# Mutating a nanobody against an Acinetobacter helix-turn-helix protein

The target is a helix-turn-helix domain-containing protein from an unclassified Acinetobacter, possibly just one domain of it.

Target sequence: MPRIVSIHLNPVEQKQLIDLTKHAAHWRERQRAQTILWLSEGKTVAEVAKLQSRIPETIRLQRRHWQLYQFESIQEGHRSGRPSVLTIALN

Starting nanobody (VHH, 117 residues): QVQLVESGGGLVQPGGSLRLSCAASRSLSDFYALGWYRQAPGKERESVASHTSDGTTYYADSVKGRFTISRDNAKNTVYLQMNSLKPEDTAVYYCTTIDSATEDQSWGQGTQVTVSS

A model of the two together, with the target as the first chain:
Amino acid sequence: MPRIVSIHLNPVEQKQLIDLTKHAAHWRERQRAQTILWLSEGKTVAEVAKLQSRIPETIRLQRRHWQLYQFESIQEGHRSGRPSVLTIALN
Amino acid sequence: QVQLVESGGGLVQPGGSLRLSCAASRSLSDFYALGWYRQAPGKERESVASHTSDGTTYYADSVKGRFTISRDNAKNTVYLQMNSLKPEDTAVYYCTTIDSATEDQSWGQGTQVTVSS
């Protein structure tokens, strides 16, 4: 089946994501950046899930977060427009 | 983090039915994805059924029409109703969740389903 959704990156975004895969301090930031790069190169969700040793639903979620929040979605501690529970003092 | 506790596995004859349950320690509304995977001996783990927060439900082709995923939000429980079971459905079945905010993936302990005469 052809790819249903693709991610388009301009050259600045692409360079920044490549830098994040190599130099981001948090492994989750590196993993998220790699996901977005592979999707932008035309890999399917299933292919990326296998490469990342994750289930496809995780890859779809990362794609959705990128579509909504771009680079904020890569940063550890920022998800879906709210601070993570771990960074907020427990209410 | 979430604790997932599975139950309902067992030995059943071909053509029989089982209902698997997965009790979560948190509200199901916290999760982007709720799903069931299975792994037979010597095979890779494979998706069986999943439900995402946008209302989309997925079933593997091998189980369509026979298996149904559902949920009870009041009990924080996900179900897999398995009907018309076949020997090839024999596997350890795992419940899984994906946290909407953190992307953390969690797994239950697995429950054995064995379909044999």

The site on the target comprises Arg28, Arg32, Pro56, Glu57, Thr58, Leu61, Gln62, Arg64 and His65 in helices, and Arg54, Ile55 and Arg79 in loops. Numbering runs sequentially along each chain, without an antibody scheme.

All structures and binding changes here are computed, not measured. Each variant mutates the best design so far, initially the starting nanobody, which has no reliable placement on the target.

## Variant 1: Ala101Arg

Is Ala101Arg, in CDR3, harmful or helpful to the complex?

Result: Neither; it is predicted to be roughly neutral. Arg101 makes a backbone hydrogen bond to the target's Arg79, but with no clear gain the starting design stays.

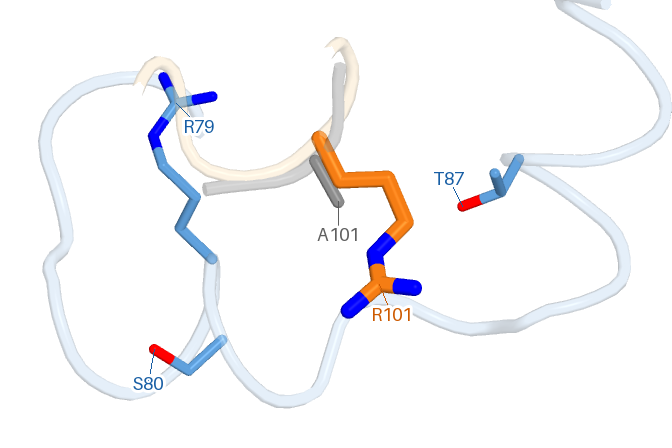
Ala101Arg with target Arg79, Ser80 and Thr87, showing the old side chain in gray, the new in orange and target residues in blue. Throughout, dashed lines are the polar contacts of just the one model drawn; the description keeps to bonds found in a majority of the models.

## Variant 2: Glu103Gly

Is binding lost with Glu103Gly, in CDR3?

Result: Yes, predicted binding declines. An acidic side chain is removed, but neither version is placed reliably enough for contacts to explain the decline.

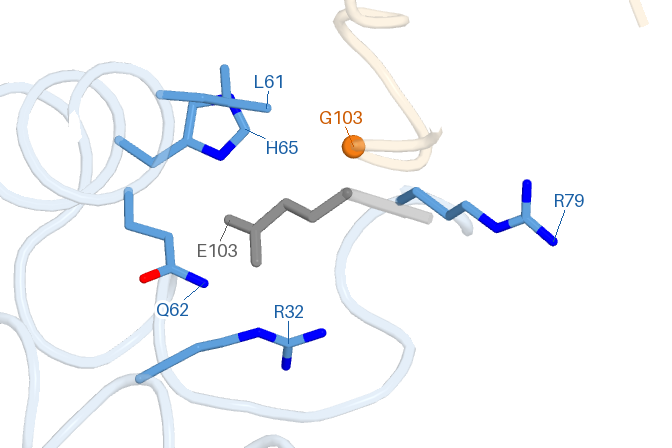
Glu103Gly with target Arg32, Leu61, Gln62 and His65.

## Variant 3: Gln105Met

What's the verdict on Gln105Met, in CDR3?

Result: Unfavorable, with weaker predicted binding. A hydrophobic side chain replaces a polar amide, and the pose remains uncertain.

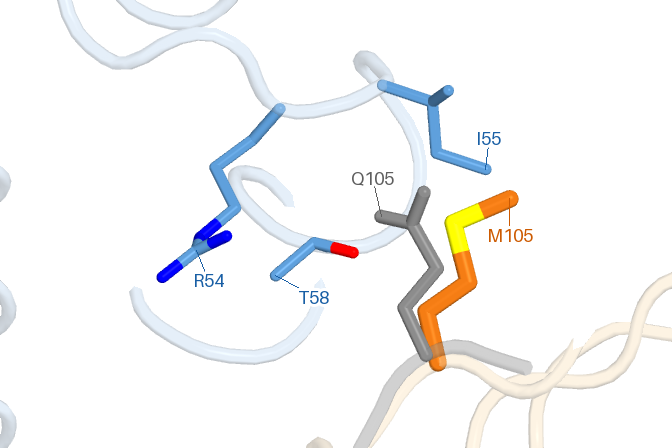
Gln105Met with target Arg54, Ile55 and Thr58.

## Variant 4: Tyr32Leu

Does binding rise after Tyr32Leu, in CDR1?

Result: No, it is predicted to fall. The nanobody gives up an aromatic ring and a hydroxyl, with no dependable contacts to show why that matters.

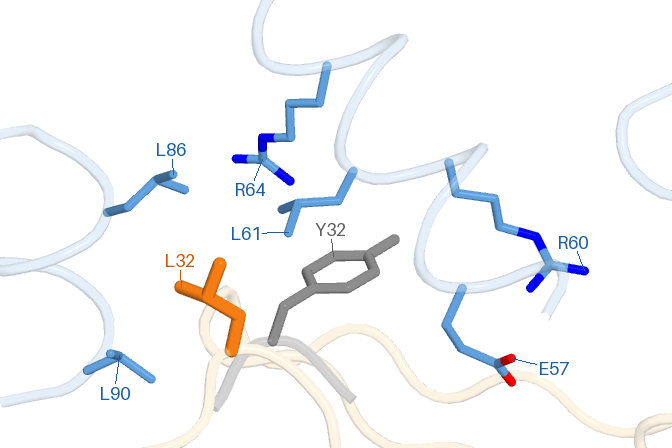
Tyr32Leu with target Glu57, Arg60, Leu61 and Arg64.

## Variant 5: Ile98Tyr

True or false: Ile98Tyr, in CDR3, changes binding very little?

Result: False; modelled binding deteriorates. Tyrosine is bulkier than isoleucine, but without a settled pose the cause stays open.

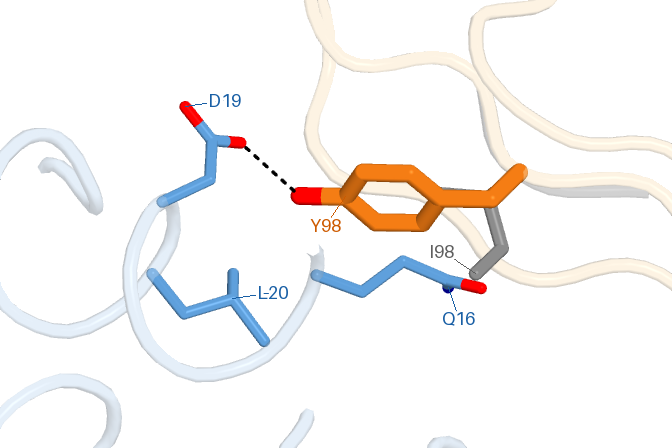
Ile98Tyr with target Gln16, Asp19 and Leu20, the old binder laid onto the new pose.

## Variant 6: Glu103Leu

Does Glu103Leu improve on the best design so far?

Result: No, computed binding declines. Trading this CDR3 charge for a hydrocarbon yields no trustworthy pose, and the starting design stands.

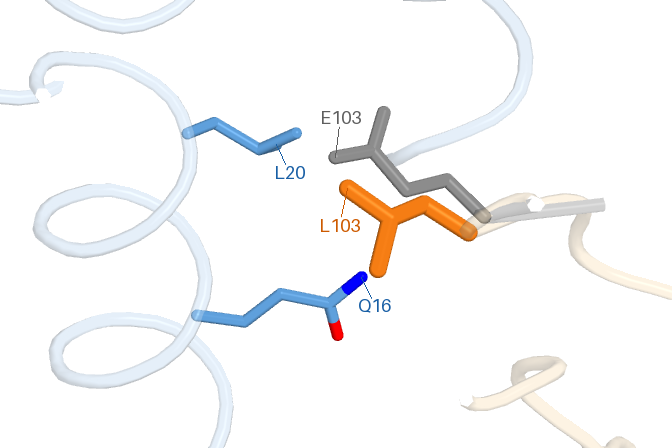
Glu103Leu with target Gln16 and Leu20, the old binder laid onto the new pose.

## Variant 7: Gln105Glu

Is Gln105Glu harmful or helpful to the complex?

Result: Helpful, with a large predicted gain, and it becomes the best design so far. The nanobody now has a well-defined pose. Its Glu105 packs against the target's Arg54, Ile55 and Thr58, hydrogen bonding to Thr58 and the backbone of Ile55. Glutamate is nearly the same shape as glutamine, so the gain plausibly comes from its carboxylate, a strong hydrogen bond acceptor suited to an arginine-rich site.

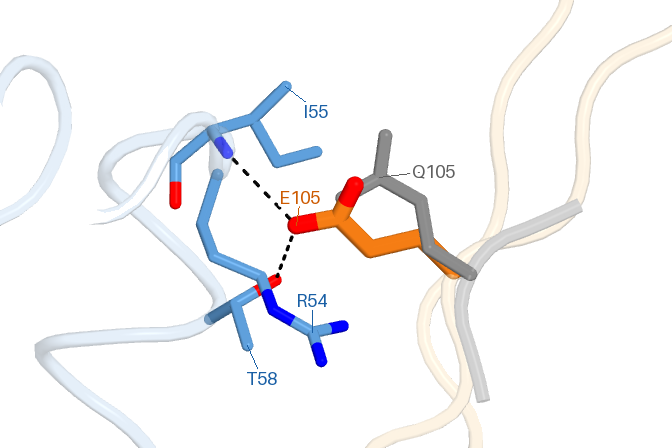
Gln105Glu with target Arg54, Ile55 and Thr58.

## Variant 8: Glu105Trp

Is binding lost with Glu105Trp?

Result: Yes, predicted binding drops sharply. The carboxylate that bonds to the target's Ile55 and Thr58 is gone, and so is the defined pose. Tryptophan, like methionine, probably cannot replace those hydrogen bonds with hydrophobic bulk.

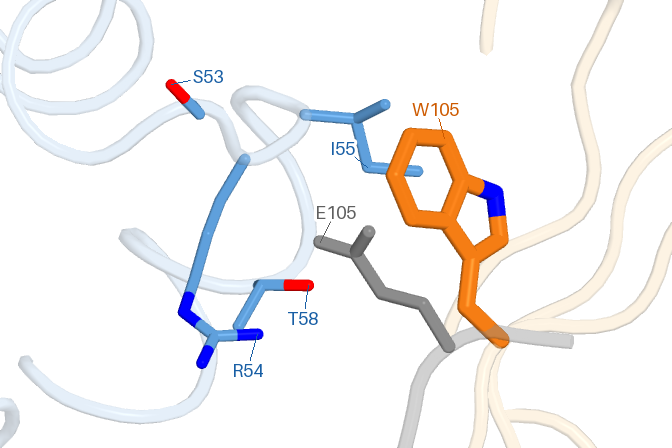
Glu105Trp with target Ser53, Arg54, Ile55 and Thr58.

## Variant 9: Glu103Ala

What's the verdict on Glu103Ala?

Result: Neutral. Predicted binding is about the same, so Glu103 stays. Glutamate forms a salt bridge with the target's Arg32, lies against Leu61, Gln62 and His65, and hydrogen bonds to the last two. Alanine keeps only the packing against Leu61 and Gln62, and the nanobody's Tyr37 loses its hydrogen bond to target Glu57. New contacts may compensate: the nanobody's Asp104 takes over the salt bridge, and its Thr96 meets target Ile55.

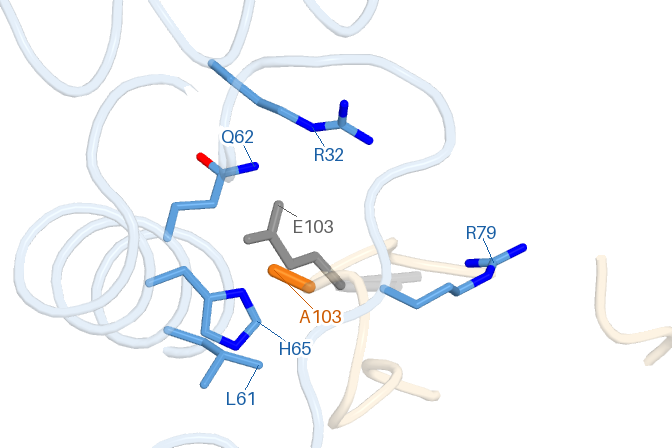
Glu103Ala with target Arg32, Leu61, Gln62 and His65.

## Variant 10: Tyr32Leu

Does binding rise when Tyr32Leu is made in the best design so far?

Result: No, it falls in the prediction. Tyrosine rests against the target's Glu57 and Leu61, whereas leucine meets Leu61 and His65 in a shifted pose. The nanobody's Glu44 and Asp54 gain salt bridges to target Lys50 and Arg64, but its Tyr37 and Ser100 lose their hydrogen bonds, and its Ile98 replaces Glu103 against target Leu61. The ring may help hold the more favorable orientation.

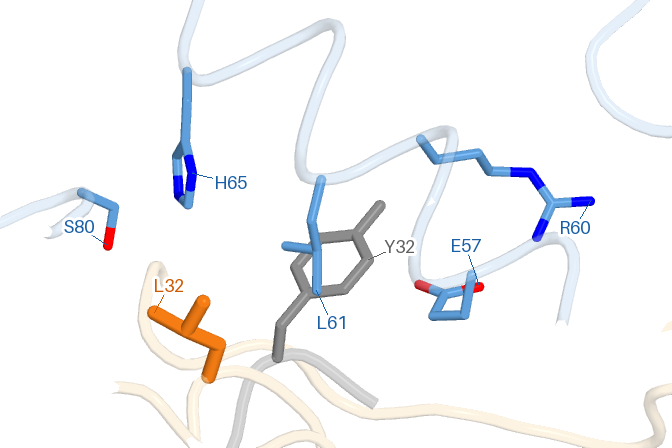
Tyr32Leu with target Glu57, Arg60, Leu61 and His65.

## Variant 11: Ile98Tyr

True or false: compared with the best design so far, Ile98Tyr changes binding very little?

Result: False; modelled binding deteriorates greatly. Isoleucine nestles against the target's Ile55, Glu57 and Thr58, while the tyrosine variant cannot be placed reliably. The ring is probably too large for this space.

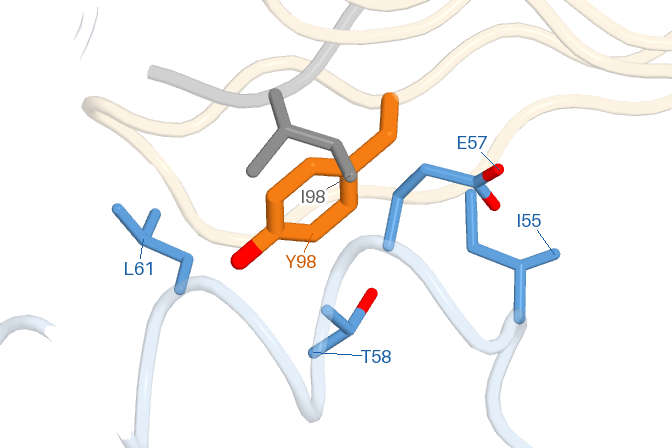
Ile98Tyr with target Ile55, Glu57, Thr58 and Leu61.

## Variant 12: Ser29Gly

Does Ser29Gly, in CDR1, improve binding?

Result: No, predicted binding is on a par, and serine stays. Neither residue makes lasting contact with the target. The bond from nanobody Tyr37 to target Glu57 disappears at no evident cost.

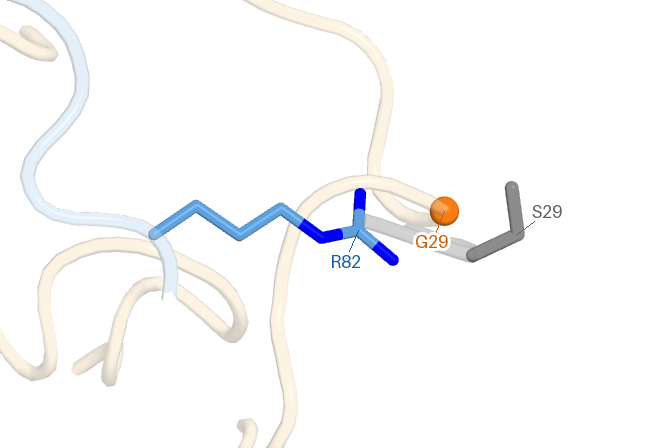
Ser29Gly with target Arg82.

## Variant 13: Glu103Gly

Is Glu103Gly harmful or helpful in the best design so far?

Result: Harmful, with a large predicted loss. Glutamate's side-chain contacts with the target's Arg32, Leu61, Gln62 and His65 are removed, and the pose becomes uncertain. Since alanine is tolerated, lost charge alone is an unlikely cause. Glycine may offer too little packing or make CDR3 too flexible.

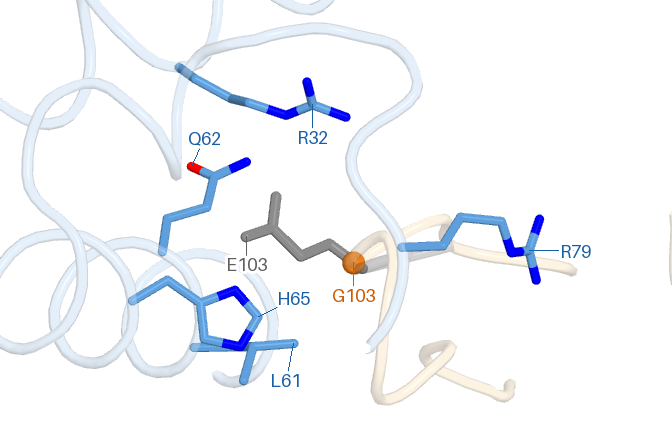
Glu103Gly with target Arg32, Leu61, Gln62 and His65.

## Variant 14: Ser100Phe

Is binding lost with Ser100Phe, in CDR3?

Result: No, it is predicted to be preserved. Phenylalanine keeps serine's backbone hydrogen bond to the target's His65 and adds packing against Leu61 and Arg64. The extra contact brings no clear benefit, so the mutation is not kept.

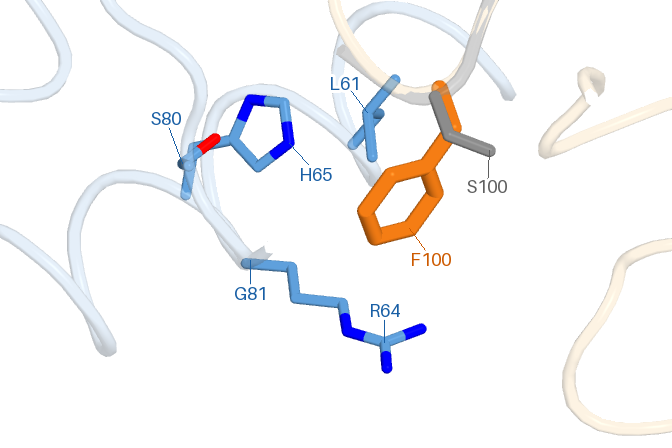
Ser100Phe with target Leu61, Arg64 and His65.

## Variant 15: Glu103Thr

What's the verdict on Glu103Thr?

Result: Neutral. Computed binding hardly changes, and glutamate stays. Threonine loses the contacts with target Arg32 and His65 but still packs against Leu61 and Gln62, hydrogen bonding to the latter. The nanobody's Thr96 gains contact with target Ile55, while its Ala33 and Tyr37 lose contacts with Glu57. Again, this position's salt bridge looks dispensable.

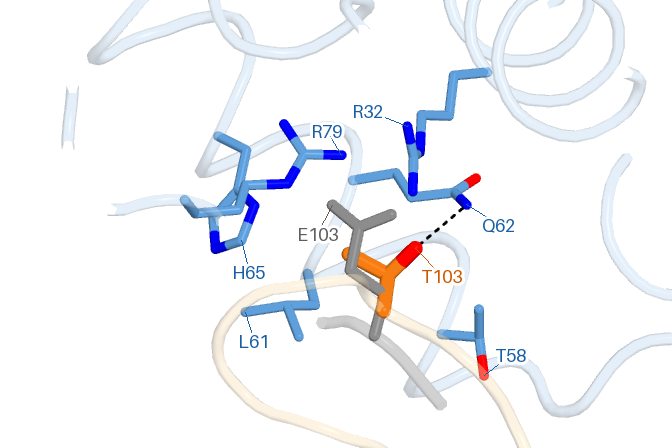
Glu103Thr with target Arg32, Leu61, Gln62 and His65.

## Variant 16: Ala101Gln

Does binding rise after Ala101Gln?

Result: No, predicted binding stays flat, and alanine remains. Alanine only grazes the target's His65, Arg79 and Gly81, and glutamine just brushes the first two, which suggests a peripheral position. Nanobody Tyr37 again loses its bond to target Glu57.

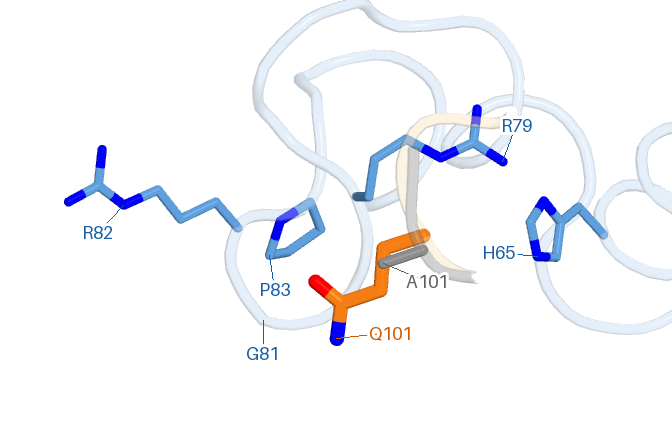
Ala101Gln with target His65, Arg79 and Gly81.

## Variant 17: Ser100Glu

True or false: Ser100Glu changes binding very little?

Result: False; predicted binding improves, making this the best design so far. The contacts do not explain it: serine's backbone hydrogen bond to target His65 gives way to glancing contact with Leu61, Arg64 and His65. Longer-range attraction to the target's arginines is one possibility.

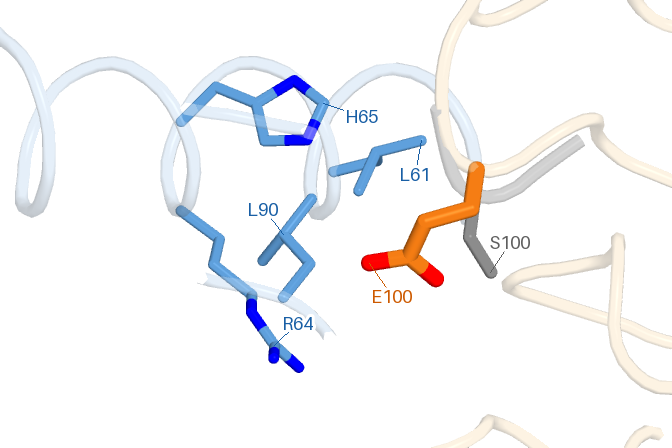
Ser100Glu with target Leu61, Arg64 and His65.

## Variant 18: Ala33Tyr

Does Ala33Tyr, in CDR1, improve on the best design so far?

Result: Yes, modelled binding improves, and the mutation is kept. Alanine touches only the target's Glu57, whereas tyrosine also reaches Ile55. Covering that hydrophobic side chain may outweigh the losses elsewhere: nanobody Tyr32 and Ser50 lose packing and a hydrogen bond, respectively, with target Glu57, and nanobody Thr102 loses its backbone hydrogen bond to target Arg28.

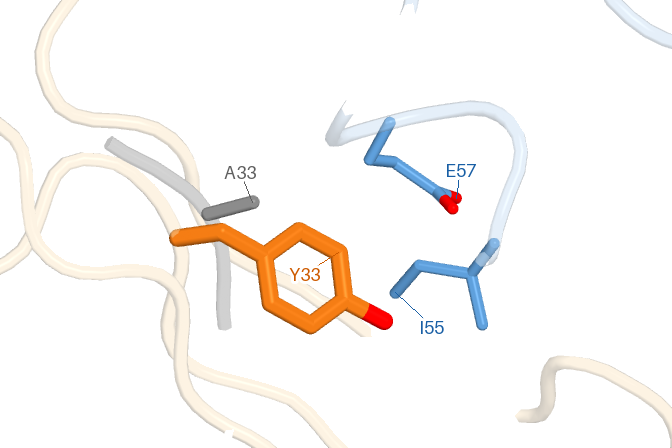
Ala33Tyr with target Ile55 and Glu57.

## Ala33Tyr + Ser100Glu + Gln105Glu

The best design overall carries these three mutations. It is predicted to bind far better than the starting nanobody, through a confidently modelled interface.

Final sequence: QVQLVESGGGLVQPGGSLRLSCAASRSLSDFYYLGWYRQAPGKERESVASHTSDGTTYYADSVKGRFTISRDNAKNTVYLQMNSLKPEDTAVYYCTTIDEATEDESWGQGTQVTVSS

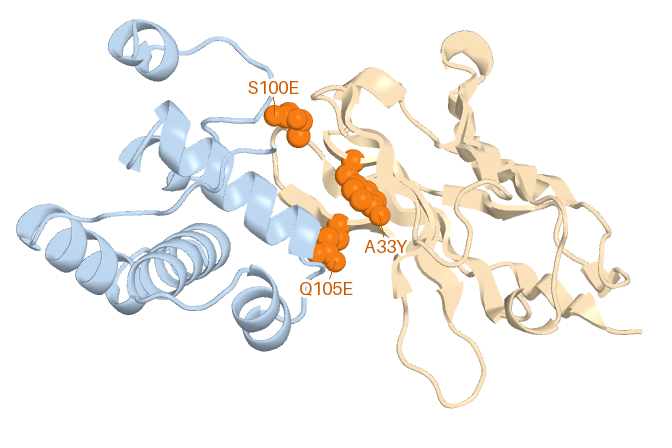
The whole final complex, with the target pale blue, the nanobody pale orange and the side chains that differ from the start as orange spheres.

## What does this target want from a binder?

The predictions favor an acidic CDR3, above all glutamate at 105, which hydrogen bonds to the target's Thr58 and Ile55 backbone. Glutamate also helps at 100, for less certain reasons. The nanobody's Glu103 and Asp104 form salt bridges with target Arg32 and Arg28, and its Thr102 backbone bonds to Arg32. At 103, packing against target Leu61 and Gln62 may matter more than charge, since alanine and threonine serve about as well.

They also favor hydrophobic cover for the target's Ile55, supplied by the nanobody's Tyr33, Ile98 and framework Tyr37 and Trp107, while its Tyr32 rests on target Leu61. The roles of nanobody positions 37, 102, 104 and 107 are inferred from contacts alone, as none is mutated.

The predictions disfavor methionine or tryptophan at 105, tyrosine at 98, leucine at 32 and glycine at 103. Leucine at 103 also fares worse, though it is tried only in the starting design. The mutations tried at 29 and 101 make little predicted difference.